Minibinder design against bacterial L-lysine dehydrogenase

The starting design was an 80-residue minibinder that lay with two helices against a mostly helical patch of a bacterial L-lysine dehydrogenase. The structures described here were predicted, and every effect on binding was computed from them rather than measured.

Target sequence: MKRIAVIGLGKVGSLVAALLHELYAVTGIDCISYTHHPFNTYNGNCNDQEFLREILQQQDAVVSCLPYDKNLVIAQMAHLLGIHYFDLTEDVATTNAIREMAKTAKGVMIPQCGLAPGFIGIVAADLCNRFDKLRDVELRVGALPRYPNGLMGYSFTWSPAGVINEYLNDAEMIHNGKRKWMQSLDGIETINIEGQELEAFTTSGGLGTLCETLEGKVDTLNYKTIRYPGHCKLMRFLLYELIMKEDRALTEDILTKAKPPVKEDVVYVYAVVEGWKQGVLKREEYFKAFYPMTIGEQEWRAISWTTAASIAAVVEMVATNDLPGQGFVKQEDIPLEKFYQTLNGNKYTLAQNVKG

Starting binder sequence: MIPKDENPFVFLLSVFERFEEFLKENGLKELTEKIKRKQHKLFKKYVKRIKKGPITEEELRELVEEFFEEYAEIVEEERR

A model of the two together, with the target as the first chain:
Amino acid sequence: MKRIAVIGLGKVGSLVAALLHELYAVTGIDCISYTHHPFNTYNGNCNDQEFLREILQQQDAVVSCLPYDKNLVIAQMAHLLGIHYFDLTEDVATTNAIREMAKTAKGVMIPQCGLAPGFIGIVAADLCNRFDKLRDVELRVGALPRYPNGLMGYSFTWSPAGVINEYLNDAEMIHNGKRKWMQSLDGIETINIEGQELEAFTTSGGLGTLCETLEGKVDTLNYKTIRYPGHCKLMRFLLYELIMKEDRALTEDILTKAKPPVKEDVVYVYAVVEGWKQGVLKREEYFKAFYPMTIGEQEWRAISWTTAASIAAVVEMVATNDLPGQGFVKQEDIPLEKFYQTLNGNKYTLAQNVKG
Amino acid sequence: MIPKDENPFVFLLSVFERFEEFLKENGLKELTEKIKRKQHKLFKKYVKRIKKGPITEEELRELVEEFFEEYAEIVEEERR
Repeated sequence: MKRIAVIGLGKVGSLVAALLHELYAVTGIDCISYTHHPFNTYNGNCNDQEFLREILQQQDAVVSCLPYDKNLVIAQMAHLLGIHYFDLTEDVATTNAIREMAKTAKGVMIPQCGLAPGFIGIVAADLCNRFDKLRDVELRVGALPRYPNGLMGYSFTWSPAGVINEYLNDAEMIHNGKRKWMQSLDGIETINIEGQELEAFTTSGGLGTLCETLEGKVDTLNYKTIRYPGHCKLMRFLLYELIMKEDRALTEDILTKAKPPVKEDVVYVYAVVEGWKQGVLKREEYFKAFYPMTIGEQEWRAISWTTAASIAAVVEMVATNDLPGQGFVKQEDIPLEKFYQTLNGNKYTLAQNVKG
Repeated sequence: MIPKDENPFVFLLSVFERFEEFLKENGLKELTEKIKRKQHKLFKKYVKRIKKGPITEEELRELVEEFFEEYAEIVEEERR
């Protein structure tokens, strides 16, 4: 693997391209040309099949950083051309379509390469592998402004459309040993992190394929999103009591204008596994707070660099044959130790992460 | 009175929250789908108005009056 296309050069996509450019010959693709990049770029419409084919047929792999609803077209082209495909898709239906396509693919097709789904599943698998028998797996991720502000104590850090999608789709889980679906924005719990009271609640997509993988092996598997207290109640009011779930575009506009993104954020990743080791009930956990990181000459928000580094690390692992060269790869099948050994996955271990 | 420097969408949302609490305290402990549909239409109307510019005290008073009129009609229908 030498030549990689990166489609979608927004905040995350431009960082992904820059990170991969250190190791590979990167070609960037976007419908808009905003800045000069150190790699070749093409300006064009990704729905233009001939344009897409002409560029991608010269590549060994494609990485999509587009919204999930635009990824199936790119995945289909990668499949047709027999090249590797990676994306950040959290949407279950889109992932399932790509997974079906992957059954006949000549390359790998790996959606879900973000944080949740993505890194949280890699961490969860590592914890689970330490036990003889599992009982409970509880996963929590939150991307927050570092300091609460305003009445809600929250602002959207990257995409209101993506966040709203996670709130409106049902959340899969395992409860009493059986796979089930639960409404998102539910199951509110208090979680204390670094002396601060936060809340967590159900959202869709964070488990990726993990419910299938752990079915029959656990009593409990769930994922909840971490926010500041009061966020869930307010979003339920907006989406369900005021029925704004039916007007997603207007809702996105409201939330974008109500709370602009902040530069200083934190990403919390918290995983708990309970089960048996040699007949003794044990508990193991992973917790880390990720803060903004300087990469090159620029400081990147925690949500941006952790997301970009996650997908870049998975690309590296395919390139070095640490992952299969063909088919669909589940995030929980990615070994955490090998992930950390990549140039970009190592960023998860090297960050001092504390500001101030 | 409209708080100064308050984000107008957040302010509008708070007005709707207080009004819903008022309805629940005065006998509508759980809102029907019909009431929620009226809230939806009214909220969208004022969101679109705020996008054109600041809302005046007169417009806020009209909002409150419109709320009472719409909900009075629904409450009468629900009691049939």

On the binder's first helix, Phe9 rested against target Ile254 and Lys257, while Val10 met target Leu151. Binder Leu13, Phe16, Glu17 and Glu20 gathered around target Phe237, and Asn7 hydrogen-bonded to the backbone of target Lys257.

On the second helix, binder Phe43 sat among target Leu238, Leu242, Met244 and Ile254, with Val47 nearby against target Leu250 and Ile254. Binder Gln39 and His40 hydrogen-bonded to the target backbone from Glu241 to Ile243. Binder Lys36, Arg37, Lys44 and Lys51 formed salt bridges with target Glu241, Glu246, Asp247 and Asp253, respectively.

Each step mutated the best design so far and was compared with it. Mutations always refer to binder residues.

Step 1. Phe9→Leu with Phe16→Tyr was computed to be strongly unfavorable. Leu9 touched target Met152 instead of Ile254 and Lys257. Tyr16 stayed against target Phe237 and hydrogen-bonded to Glu241, but no longer reached Leu242. Elsewhere on this helix, Asn7 moved its hydrogen bond from the backbone of target Lys257 to that of Leu151, Glu17 and Glu20 left target Phe237, and Glu17 paired with target Lys233. The new polar contacts apparently did not repay the lost nonpolar packing, though neither mutation could be blamed alone. The starting design was kept.

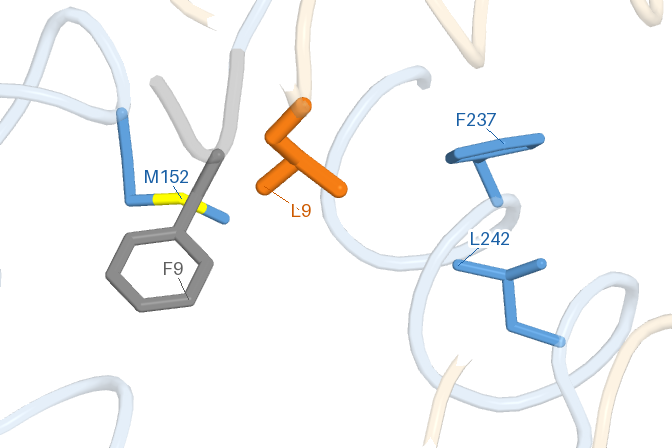
Phe9→Leu near target Met152, Phe237 and Leu242, with the old binder laid onto the new pose; in the close-ups the old side chain is gray, the new one orange and target residues blue. Only one of the repeated predictions is pictured each time, with dashes for its possible hydrogen bonds; a bond that most other predictions lack is treated as absent in the text.

Step 2. Glu20→Met and Phe43→Leu together were also computed to be very unfavorable. Glu20 had lain against target Phe237, close to the like charge of Glu241, so a neutral methionine could have relieved some repulsion. Leucine at 43, however, offered less surface than phenylalanine to the target's hydrophobic cluster. The variant could not be placed reliably on the target, which left underfilling of that cluster as only a plausible explanation.

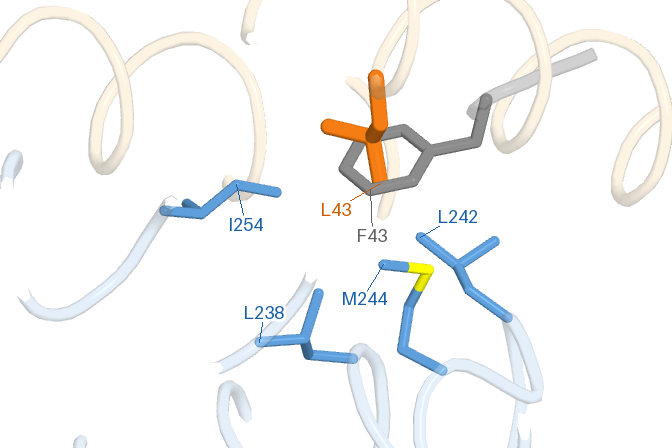
Phe43→Leu with target Leu238, Leu242, Met244 and Ile254.

Step 3. The pair Phe16→Ile and Lys44→His was computed to be unfavorable by a wide margin. Phe16 had covered target Phe237 and Leu242, and Lys44 had run along target Met244 to its salt bridge with Asp247. Isoleucine lacks the flat ring, and histidine is shorter than lysine and mostly uncharged, so either change could have mattered. The predicted complex was too uncertain to show new contacts.

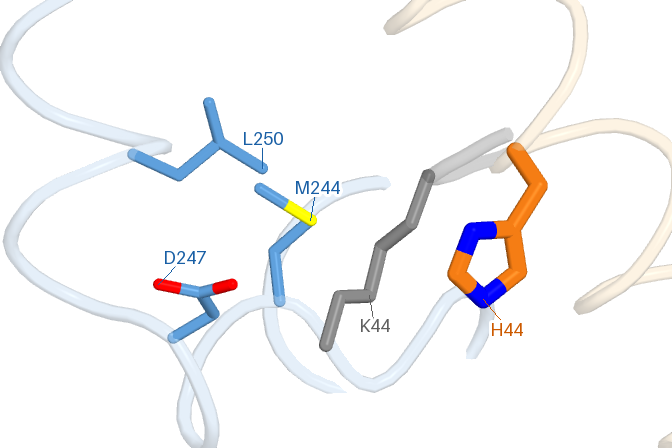
Lys44→His with target Met244, Asp247 and Leu250.

Step 4. Phe43→Tyr, made alone, was computed to be strongly unfavorable. It added only a hydroxyl to the ring that sat among target Leu238, Leu242, Met244 and Ile254, yet no dependable binding arrangement was predicted. A snug, nonpolar site would explain this, since the hydroxyl needs both extra room and a hydrogen-bonding partner.

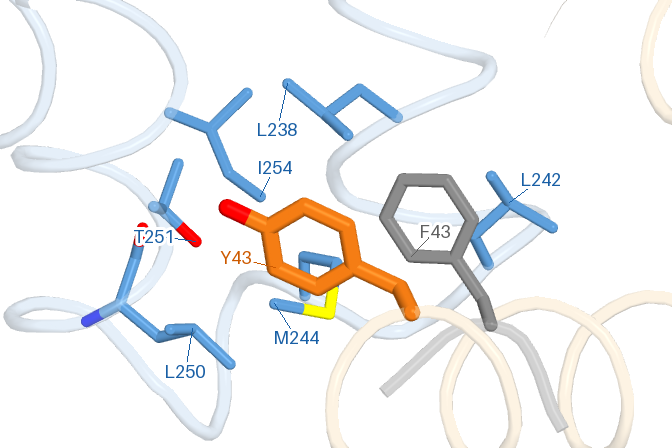
Phe43→Tyr laid onto the earlier design's pose, with target Leu238, Leu242, Met244, Leu250, Thr251 and Ile254.

Step 5. For Glu33→Gln with Lys36→Tyr, the change was computed to be highly unfavorable. Glu33 had only grazed target Ile243, whereas Lys36 had leaned on it and formed a salt bridge with target Glu241. Tyrosine cannot supply that positive charge, which made position 36 the likelier cause. The variant's placement was uncertain, and the two effects could not be separated.

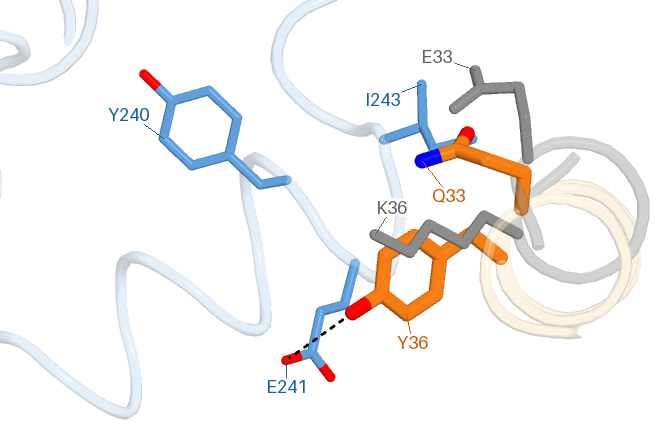
Lys36→Tyr and Glu33→Gln with target Tyr240, Glu241 and Ile243.

Step 6. Glu6→Asp combined with Arg37→Ser was computed to be very unfavorable. Glu6 had made no lasting contact with the target. Arg37 had laid its long side chain against target Ile243 and paired its charge with Glu246, and a small, neutral serine is suited to neither job. That loss may explain the result, but the prediction gave no trustworthy complex in which to check it.

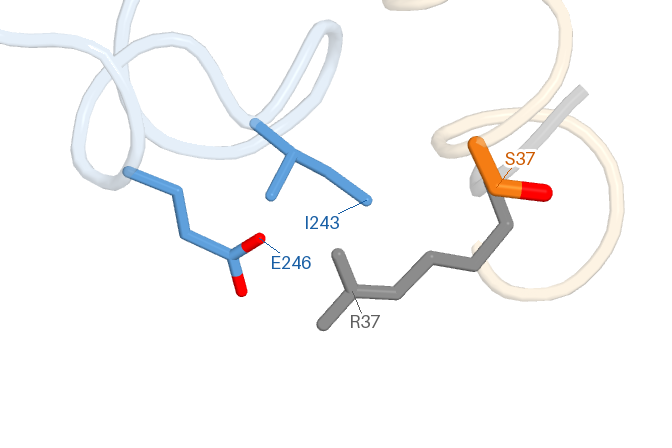
Arg37→Ser laid onto the earlier design's pose, with target Ile243 and Glu246.

Step 7. Asn7→Val and Val47→Lys were jointly computed to be strongly unfavorable. Asn7 had touched target Ala258 and hydrogen-bonded to the backbone of Lys257, a bond that a valine side chain cannot make. Lysine at 47 brought a charge to where valine had met the nonpolar target residues Leu250 and Ile254. Either could have contributed, and the variant's position on the target remained unresolved.

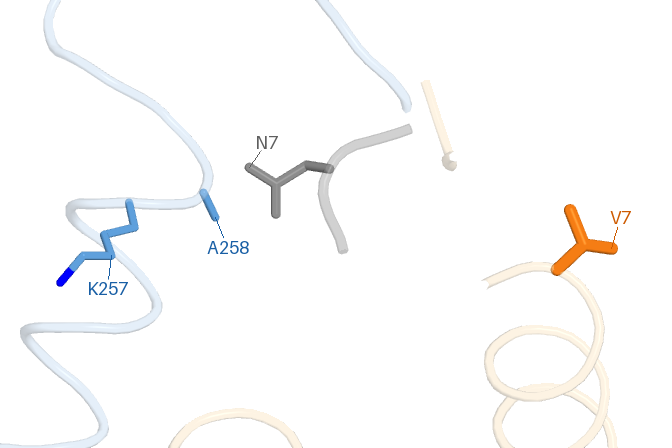
Asn7→Val laid onto the earlier design's pose, with target Lys257 and Ala258.

Step 8. On its own, Phe43→Asp was computed to be highly unfavorable. A short, negatively charged side chain replaced the ring in the target's hydrophobic cluster, and the model found no convincing way to dock the variant. Aspartate would leave the site underfilled and be costly to strip of water. Together with the leucine and tyrosine variants, this suggested that position 43 needed both the shape and the nonpolar character of phenylalanine.

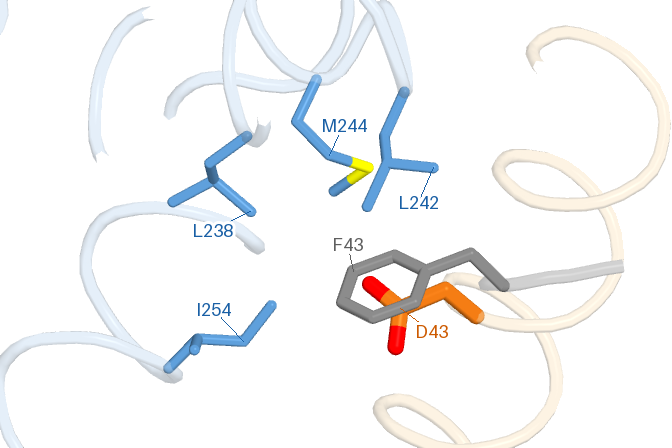
Phe43→Asp laid onto the earlier design's pose, with target Leu238, Leu242, Met244 and Ile254.

Step 9. Phe9→Lys with Glu17→Val was computed to be unfavorable, again by a large amount. Phe9 had rested on target Ile254 and Lys257, and Glu17 on target Phe237. The new complex was too uncertain to interpret. Lysine would remove the ring, as leucine had in step 1, and might also repel target Lys257, but both replacements of Phe9 came with a second mutation.

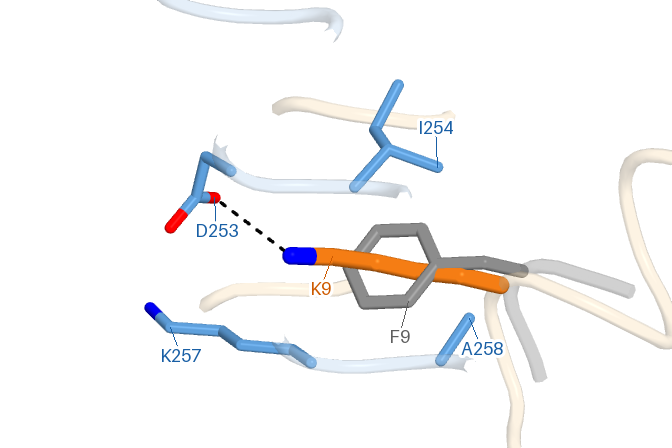
Phe9→Lys with target Asp253, Ile254, Lys257 and Ala258.

Step 10. The combination of Phe16→Trp and Phe43→Leu was computed to be strongly unfavorable. It enlarged the ring that had faced target Phe237 and Leu242 while shrinking the side chain in the hydrophobic cluster, and no reliable pose emerged. Because Leu43 was also present in step 2, it was a reasonable suspect, and little could be concluded about tryptophan at 16. The starting design remained the best design so far.

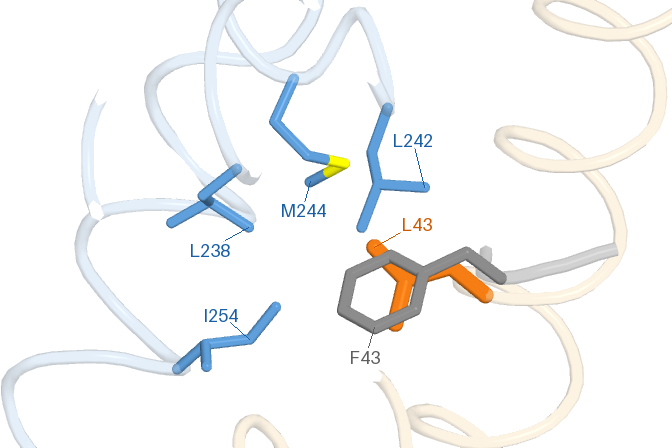
Phe43→Leu with target Leu238, Leu242, Met244 and Ile254.

Step 11. Glu6→Gln was computed to be favorable. Neither residue held a consistent contact with the target, so the contacts did not explain the gain. The mutation removed a negative charge near the start of the first helix at almost no change in size, and its effect may have been indirect. Gln6 was carried forward.

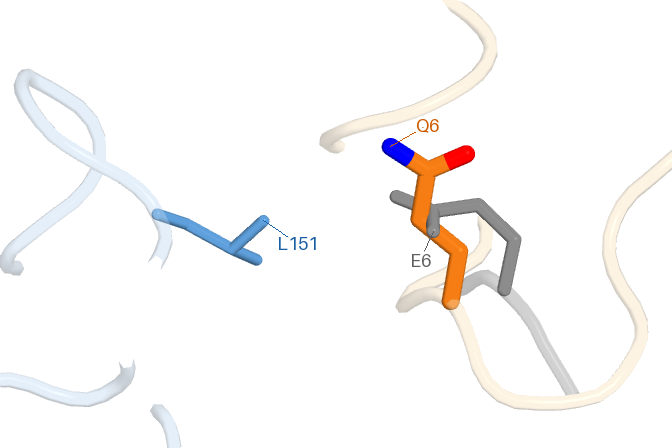
Glu6→Gln with target Leu151.

Step 12. Glu30→Ser with Ile35→Leu was computed to be favorable. Position 30, in the loop between the two helices, and position 35, in the second helix, made no stable target contact before or after. The binder nevertheless shifted on the target. Phe9 gained contacts with target Leu151, Tyr154 and Leu234, while Asn7 left target Ala258, Phe16 left Leu242 and Glu17 left Phe237. The mutations may have altered how the helices sat together and so let Phe9 settle more deeply. Neither could be credited separately, and both joined Gln6 in the best design so far.

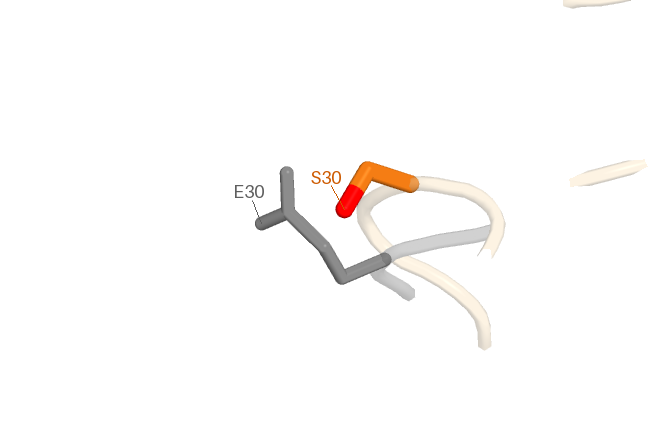
Glu30→Ser, with no target residue close enough to be drawn.

Step 13. The single mutation Leu12→Glu was computed to be very unfavorable. In the shifted pose, Leu12 lay against target Leu234, Phe237 and Leu238. Glutamate kept only the contact with Leu238, and binder Val47 also lost touch with target Leu250. A carboxylate was probably a poor match for this nonpolar surface, and Leu12 was retained.

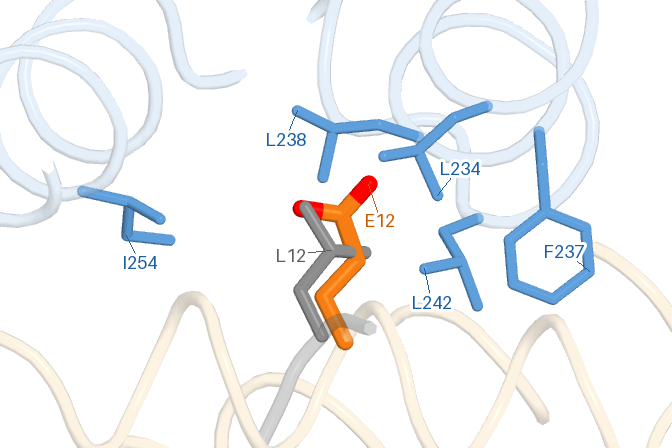
Leu12→Glu with target Leu234, Phe237, Leu238, Leu242 and Ile254.

Step 14. Leu12→His together with Arg37→Thr was computed to be strongly unfavorable. His12 still touched target Leu234, Phe237 and Leu238, but presented a polar ring to them. Thr37 only brushed target Ile243 and lost the salt bridge with Glu246. Binder Phe9 traded target Leu151 for Met152, Leu13 left target Tyr154, and Val47 left target Leu250. The result fitted a preference for a nonpolar residue at 12 and for a long, positive one at 37, without showing which mattered more.

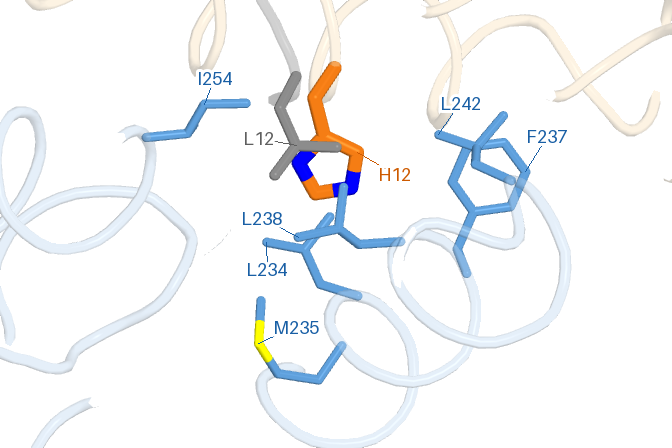
Leu12→His with target Leu234, Met235, Phe237, Leu238, Leu242 and Ile254.

Step 15. Asp5→Glu was computed to be roughly neutral. Both side chains lay against target Lys257 and carried the same charge, so the extra length seemed to add little at this edge of the interface. Asp5 was kept.

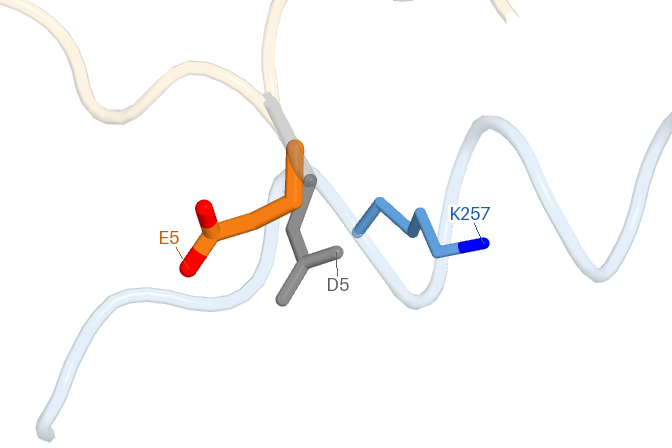
Asp5→Glu with target Lys257.

Step 16. Val15→Ala with Asn26→Phe was computed to make little difference. Alanine still reached target Phe237, as valine had, and position 26 had no regular target contact in either form. Binder His40 picked up a contact with target Asp247. Position 15 appeared to tolerate a smaller side chain, although offsetting effects could not be excluded. Neither mutation was adopted.

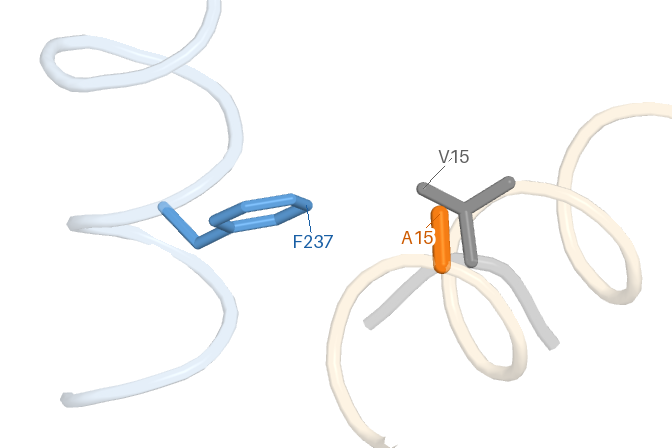
Val15→Ala with target Phe237.

Step 17. Leu13→Val was computed to be about neutral. Leu13 had touched target Tyr154 and Leu234, and the shorter valine kept only Tyr154. The contact with Leu234 thus seemed dispensable, perhaps because neighboring binder residues also covered it. The best design so far was unchanged.

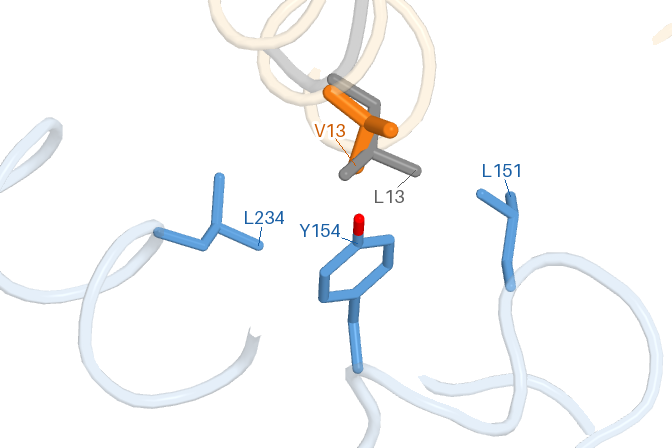
Leu13→Val with target Leu151, Tyr154 and Leu234.

The best design overall was the one from step 12, carrying Glu6→Gln, Glu30→Ser and Ile35→Leu. It was computed to be far more favorable than the starting design, and its interface was predicted with confidence. In this model Gln6 touched target Leu151, and binder Glu20 formed a salt bridge with target Lys233.

Final binder sequence: MIPKDQNPFVFLLSVFERFEEFLKENGLKSLTEKLKRKQHKLFKKYVKRIKKGPITEEELRELVEEFFEEYAEIVEEERR

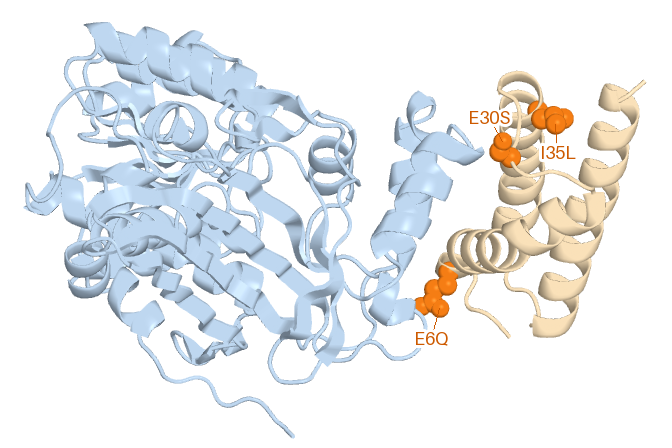
The whole final complex, with the target pale blue, the binder pale orange and the side chains that differ from the start as orange spheres.

For this target, the predictions favored a nonpolar center held by both binder helices. The clearest cases, supported by single mutations, were phenylalanine at 43, against target Leu242, Met244 and Ile254, and leucine at 12, against target Leu234, Phe237 and Leu238. Paired mutations also pointed to keeping Phe9, nestled among target Leu151, Tyr154, Leu234, Ile254, Leu255 and Ala258, along with Phe16 by target Phe237 and a nonpolar Val47 by target Leu250 and Ile254.

Around that center, the predictions favored long, positive side chains at binder positions 36, 37 and 44, facing target Glu241, Glu246 and Asp247, though none was changed alone. The salt bridge from binder Lys51 and the backbone hydrogen bonds from Gln39 and His40 persisted but went untested. Positions 5, 13 and 15 tolerated conservative changes, and the computed gains came from positions that had no steady target contact when they were mutated. The changes to avoid were those that put a charge or polar group into the nonpolar center, even a single hydroxyl at 43, and probably those that replaced its phenylalanine rings or removed the positive charges along the second helix.